Nanobody substitutions against restriction endonuclease subunit S

Target, restriction endonuclease subunit S from Bacillota: MSEVTTCFDNLRVPVTASDRVPGKIPYYGANGIQDYVSGYTHSGEFVLIAEDGANDLNDYPIQYVNGAIWVNNHAHVIAGYKEKLENKFLSYSLKTVKMSTFIVGSGRSKLNLKALLEIPISMPNHDEQCCIGKFIETIDKTITLHQ

Starting nanobody, numbered sequentially along the chain: QVQLVESGGGPVEAGGSLRLSCAASGRTGNILFEAWFRQAPGKEREFLSVLRVSNGKTSIADSVKGRFTMSRDPAKITVYLQMNGLKPEDTAVYYCAALFYDNDRDEVYSGIGLDWGQGTQVTVSS

A model of the two together, with the target as the first chain:
């Protein structure tokens, strides 16, 4: 992972609910959108993955995003290198990982950045990654297959 | 990698029915999803249905909902597309696809792949 991804965790800004300025930008925590705010911390194509506070280790919180977003300090923000690792493919590949293997502790589990970057990802060529990403996007639009 | 072979296509009159089969072979234990698509002449491939292998849940595209049904026989590693009330606009080559988890160990790491069948022709006459 570390050889093919960039981490953007340094741009994360936690804001308590009472201090948030309402707006249209999604505010992300560990398990997805928590609020809508004015302003953003990140703009572009990213994969968000829970650092701590994941609700279910067997359905680990991972989101693909494209646009302006606000991210707090409970989700990692990564992206694949352009033309090497396609981000929809990356998000789904991470969903197939048994995250308990990379998490230490039994109660309040944490996927730290070092452990995240050590997750091995099998990488077909970039064109195949794009085809797989489009296939996944197609089935998600039709199904919203939440398990 | 998996190998996919569609069968059961052919000519059929409007209002008729066909059942397509897609037999999987190779590394079939790692299939996550199986799906049906079709491609009419001069058009792009159209999604029809998908099945999640782990729980057997299916979903079907709105364009064929109520007429087409997908199912799987896990003992034979075969998926089916039951097509009822066929119309001339259903004329196309029908493809199955498998999204599979490319994992050959005990497996802490992830890989995914996508394989397609060669297709089976369905021709619906009026």
């Amino acid at each position: 992972m570390s050889e093919v991804t960039t981490c953007f965790d340094n741009l994360r800004v936690p804001v308590t609910a009472s201090d948030r300025v309402p707006g249209k930008i999604p505010y992300y925590g560990a398990n997805g959108i928590q609020d809508y705010v004015s302003g953003y911390t990140h703009s572009g194509e990213f994969v968000l993955i829970a650092e701590d506070g994941a609700n279910d280790l067997n359905d680990y919180p991972i989101q693909y995003v494209n646009g302006a977003i606000w991210v707090n300090n409970h989700a990692h923000v990564i992206a694949g290198y352009k033309e090497k690792l396609e981000n929809k493919f990356l998000s789904y590949s991470l969903k197939t990982v048994k995250m308990s293997t990379f998490i230490v502790g039994s109660g309040r589990s944490k996927l730290n950045l070092k452990a995240l970057l050590e997750i091995p990802i099998s990488m077909p060529n970039h064109d195949e990654q794009c085809c797989i990403g489009k296939f996944i996007e197609t089935i998600d639009k039709t199904i919203t297959l939440h398990q | 990698q998996v190998q996919l072979v569609e069968s059961g296509g052919g000519p059929v009159e409007a209002g008729g029915s066909l059942r397509l089969s897609c037999a999987a072979s190779g590394r079939t234990g790692n299939i996550l999803f199986e799906a049906w698509f079709r491609q009419a002449p001069g058009k792009e491939r159209e999604f029809l249905s998908v099945l999640r292998v782990s729980n057997g849940k299916t979903s079907i595209a709105d364009s064929v909902k109520g007429r087409f049904t997908m199912s799987r026989d896990p003992a034979k590693i075969t998926v089916y597309l039951q097509m009822n009330g066929l119309k001339p606009e259903d004329t196309a080559v029908y493809y199955c696809a498998a999204l599979f988890y490319d994992n050959d160990r005990d497996e802490v790491y992830s890989g995914i792949g996508l394989d397609w069948g060669q297709g089976t022709q369905v021709t619906v006459s009026s």

All structures and binding effects described here were predicted, not measured.

1. The first design combined R52K in the binder's CDR2 with V108Y and S110Y in CDR3. R52 had no stable contact, V108 lay against target T101 and F102, and S110 hydrogen-bonded to target T96. Under this variant, predicted interaction was favoured, and it became the running best. Y110 packed against target V97, F102 and P120 and made backbone-to-backbone hydrogen bonds with P120 and S122. K52 and Y108 only grazed the target, so a ring covering that hydrophobic patch was the likeliest, though unproven, explanation.

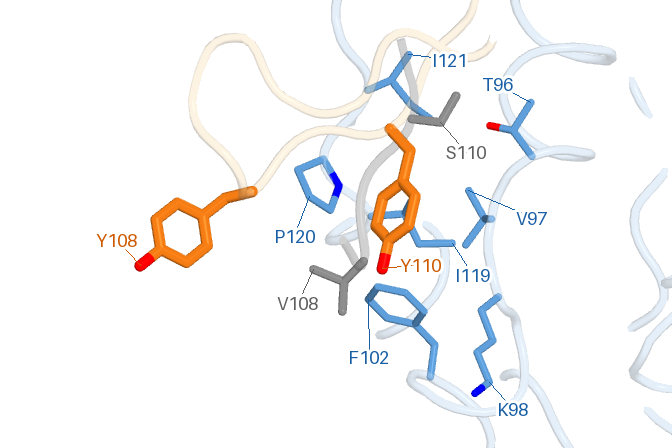
S110Y and V108Y near target V97, F102 and P120, with old side chains gray, new ones orange and target residues blue. Throughout, dashed lines are the polar contacts of just the one model drawn; the text counts only contacts that most of the models share.

2. I112F and L114F enlarged two CDR3 residues: I112 had touched target F89, Y92 and I132, and L114 target I132 and F135. In predicted standing, the pair fell far below the running best. No reliable binding pose emerged; perhaps one or both rings crowded the target's helices.

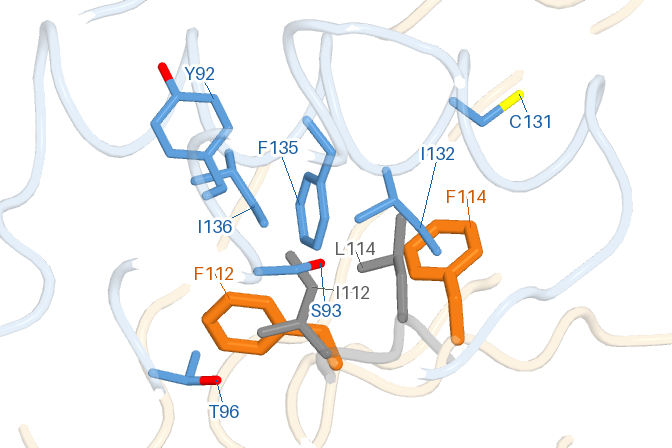
I112F and L114F near target Y92, I132 and F135.

3. N55D and K57R changed CDR2 residues that lacked stable target contacts. Introducing them brought no real shift in predicted binding, and neither was kept. D55 remained unengaged and R57 only brushed target T144, suggesting that both were peripheral.

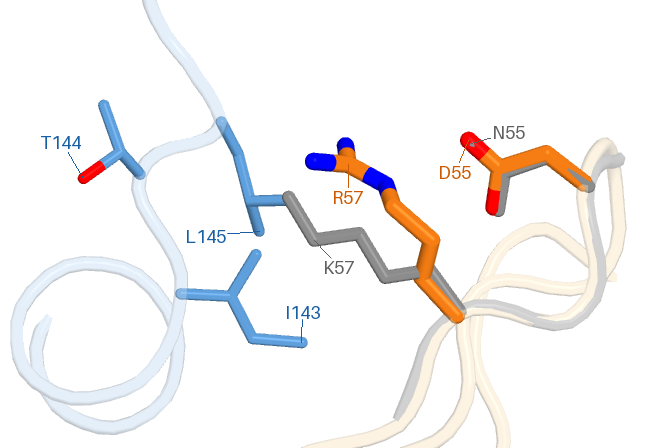
K57R and N55D with target I143, T144 and L145.

4. N55D, at an unengaged position, was paired with L114F, whose leucine had rested on target I132 and F135. The predicted consequence was greatly weakened binding. The nanobody could not be placed reliably. Since design 3 had tolerated N55D, suspicion fell on the bulkier residue at 114.

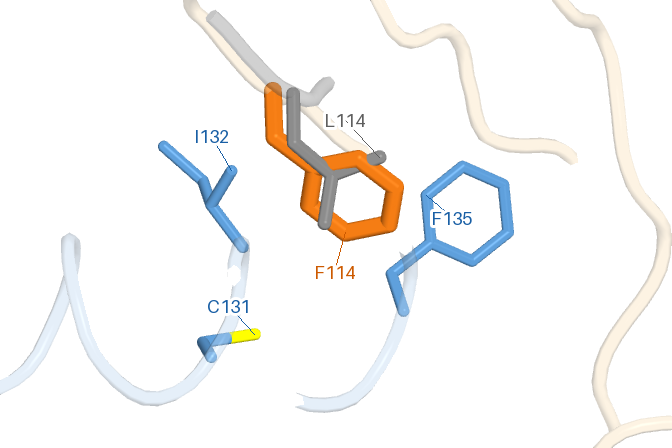
L114F near target C131, I132 and F135.

5. K57R, at another unengaged position, joined I112F and L114F, which replaced the aliphatic side chains meeting at target I132. The prediction: a far worse binder. Again no dependable pose emerged, so arginine apparently could not rescue the paired phenylalanines.

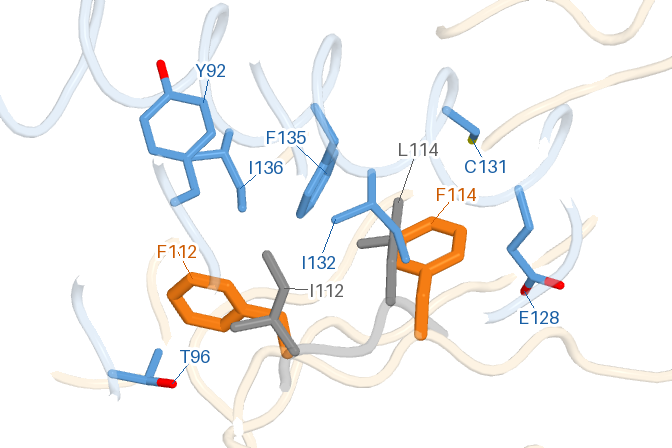
I112F and L114F near target Y92, I132 and F135.

6. K57W, Y110Q and I112F came together. K57 had no lasting partner, Y110 covered target V97, F102 and P120, and I112 touched target F89, Y92 and I132. Against the target, this variant was predicted to perform far worse than the running best. Its pose was uncertain. Trading the ring at 110 for polar glutamine plausibly cost hydrophobic packing, although no substitution was isolated.

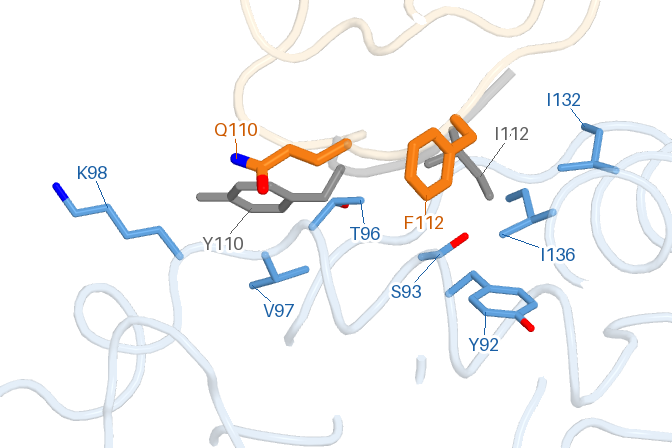
Y110Q and I112F near target Y92, V97 and I132.

7. F33M in CDR1 accompanied E107P and I112F in CDR3. F33 had touched target I139 and L145, E107 nothing consistently, and I112 target F89, Y92 and I132. Predicted interaction was favoured under this variant, which became the running best. The pose shifted: F112 met target Y92, S93, T96, I132 and I136, M33 met target F135, I139 and I143, and P107 stayed unengaged. Framework F37 and F47 gained target C131 and K134, respectively, while contacts with target T142 disappeared. Flexible methionine or loop-stiffening proline may have helped accommodate F112; alternatively, its earlier companions had caused the failures.

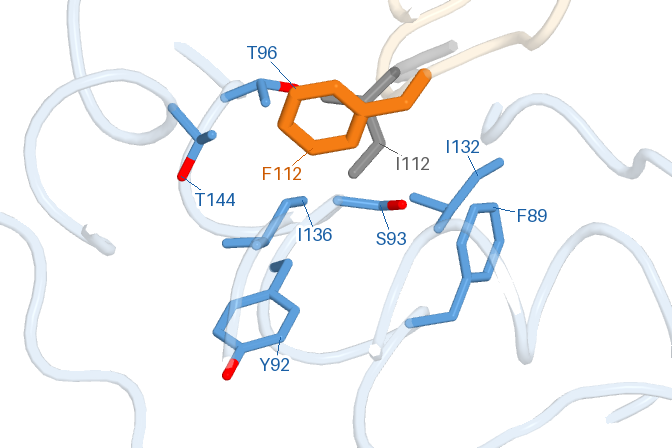
I112F near target Y92, S93, T96, I132 and I136.

8. N55D, K57R and L114F were tried on this new background. N55 was unengaged, K57 packed against target I139 and hydrogen-bonded to its backbone, and L114 touched target E128, I132 and F135. In predicted standing, the set roughly matched the running best and was not kept. R57 preserved the hydrogen bond and F114 added target C131, but binder F47 and V50 lost target T138. The shifted pose apparently had room for F114, with gains and losses balancing.

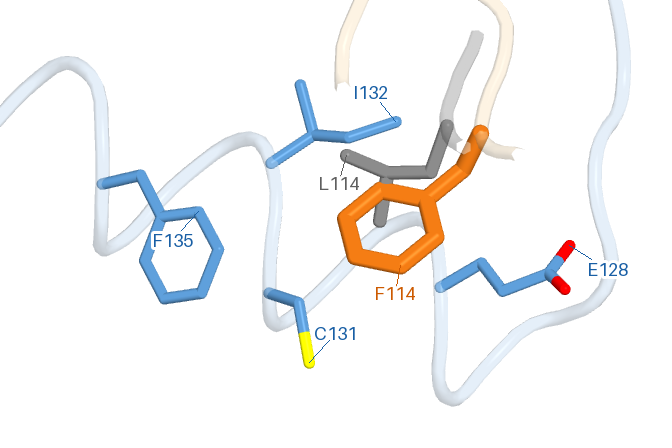
L114F near target E128, C131, I132 and F135.

9. A35G in CDR1 was combined with Y101L and G111D in CDR3. A35 had touched target F135, Y101 had touched target T96 and T144, and G111 had made a backbone hydrogen bond to target T96. Introducing these gave a steep decline in predicted binding. G35 and L101 only skimmed the target, and D111 lay against target S122, which binder D102 lost as a partner. Smaller side chains probably sacrificed packing, while aspartate may have distorted the loop.

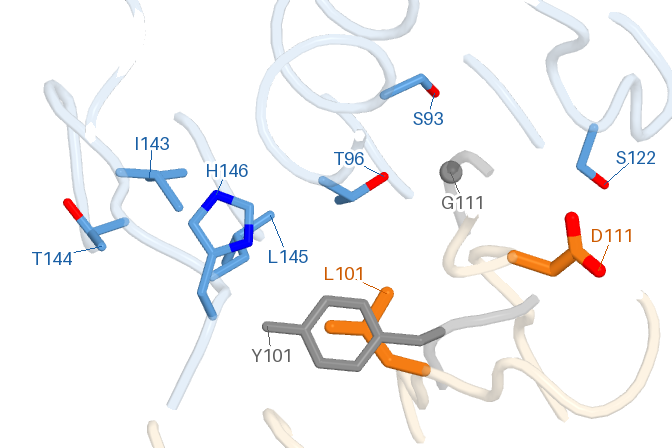
Y101L and G111D near target T96, S122 and T144.

10. L99F, D102H and Y110R all altered CDR3. L99 had contacted target I132 and F135, D102 had hydrogen-bonded to target S122, and Y110 had covered the patch around target V97. The computed consequence was severely weakened binding. With no trustworthy pose, contacts could not explain it; crowding, a lost hydrogen bond and charge on a hydrophobic surface were all candidates.

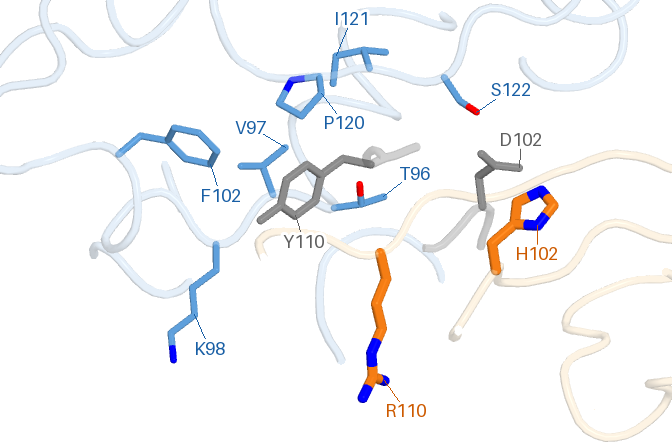
Y110R and D102H, overlaid on the earlier design's pose, near target V97, F102, P120 and S122.

11. M33G and L114V shortened two side chains. M33 had rested on target F135, I139 and I143, and L114 on target E128, I132 and F135. The prediction: a better binder, carried forward as the running best. G33 scarcely reached the target, and V114 retained target E128 and I132. Binder R45, K52 and Y101 gained target C131, D140 and H146, respectively, although K57 lost target I139. Less bulk may have let the target helix settle differently against the nanobody.

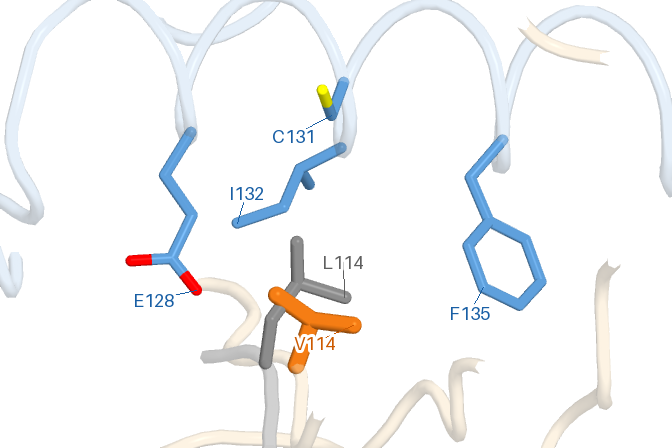
L114V near target E128, C131, I132 and F135.

12. L99W replaced a leucine touching target F135 and I136, and Y110L the tyrosine on target V97, F102 and P120. Against the target, the modelled variant performed far worse than the running best. No convincing pose was found. Tryptophan may have been too large, or leucine, although hydrophobic, a poor substitute for a flat ring.

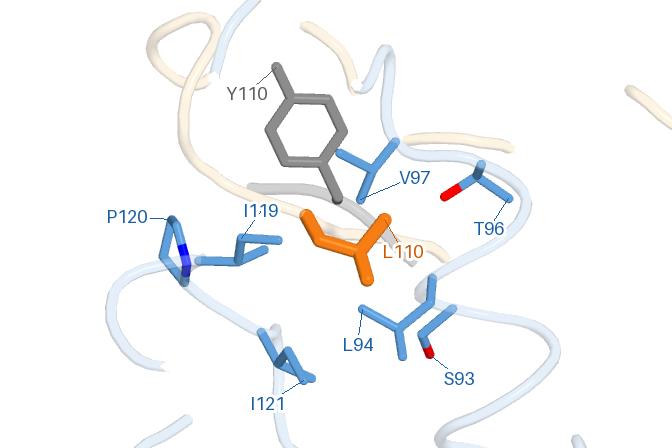
Y110L near target T96, V97 and P120.

13. G33M restored methionine where glycine had grazed target F135 and I139, and K57R replaced a now unengaged lysine. Predicted interaction was disfavoured under this variant. M33 packed against both target residues and R57 brushed I139, but binder R45 and K52 lost target C131 and D140. Since designs 3 and 8 had tolerated K57R, bulk at 33 seemed the likelier cause, gaining local contact at the expense of fit elsewhere.

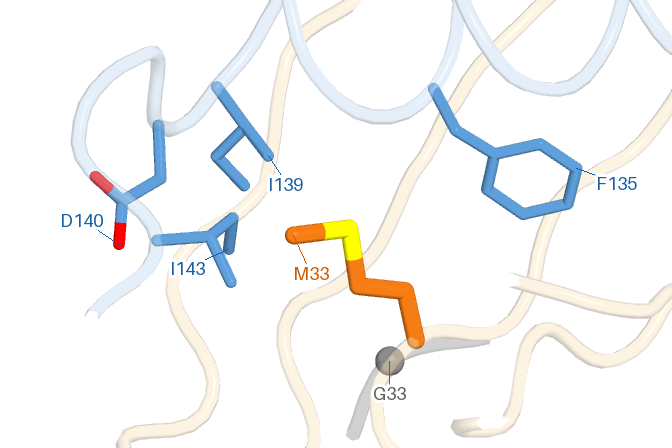
G33M near target F135, I139, D140 and I143.

14. Y109I and G111Q flanked binder Y110. Y109 had lain against target P120 and S122, and G111 had made its backbone hydrogen bond to target T96. In predicted standing, the pair trailed the running best by a wide margin. The pose was unresolved, but losing a ring or glycine's backbone freedom could have disrupted this stretch of CDR3.

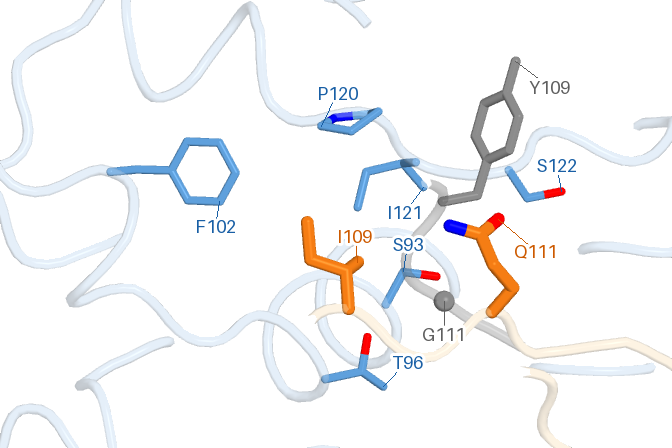
Y109I and G111Q, overlaid on the earlier design's pose, near target T96, P120 and S122.

15. G33M, G113K and V114F each added bulk. G33 had skimmed target F135 and I139, G113 had skimmed target I132, and V114 had packed against target E128 and I132. Introducing them produced a sharp drop in predicted binding. No reliable pose remained to explain it, though together they may have crowded the target helix.

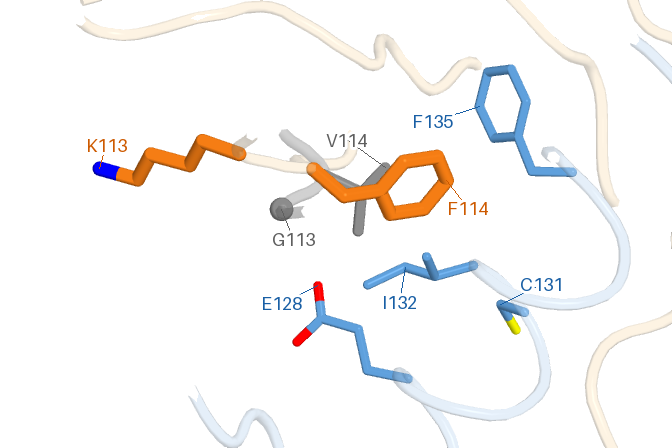
V114F and G113K, overlaid on the earlier design's pose, near target E128, C131, I132 and F135.

The overall best was design 11, predicted to bind far better than the starting nanobody. It carried F33G, R52K, E107P, V108Y, S110Y, I112F and L114V.

Its sequence: QVQLVESGGGPVEAGGSLRLSCAASGRTGNILGEAWFRQAPGKEREFLSVLKVSNGKTSIADSVKGRFTMSRDPAKITVYLQMNGLKPEDTAVYYCAALFYDNDRDPYYYGFGVDWGQGTQVTVSS

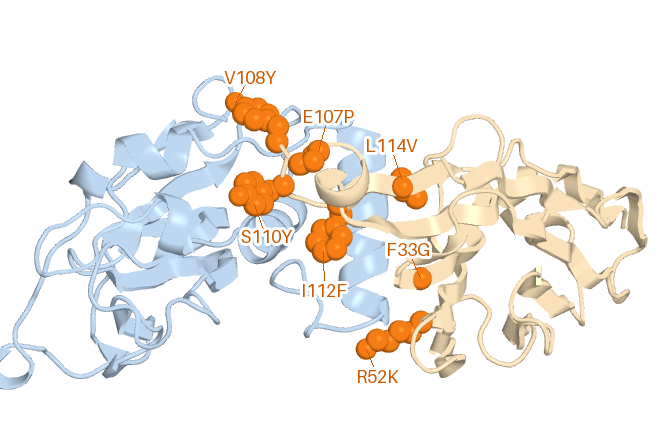
The whole final complex, with the target pale blue, the binder pale orange and side chains that differ from the start as orange spheres.

The predictions favoured a binder covering two largely hydrophobic surfaces. Around target V97, F102 and P120, they favoured tyrosine at binder position 110, its backbone paired with target P120 and S122, supported by aromatic Y109, flexible G111 and hydrogen-bonding D102. On the helices bearing target Y92, I132, F135 and I139, they favoured aromatic F112 alongside modest nonpolar side chains at binder positions 35, 50, 99 and 114, with glycine at 33. Framework F37 and F47 added packing, while binder K52 formed a salt bridge with target D140, and binder D104 and W116 hydrogen-bonded to target H146 and E128, respectively.

The predictions disfavoured designs that replaced Y110 or G111, enlarged L99 or G113, or trimmed A35 and Y101, although each change came with others. Substitutions at 55 and 57 offered no evident gain. Phenylalanine at 114 was tolerated in only one background, so added bulk against the helices was best judged together with its neighbours and the pose.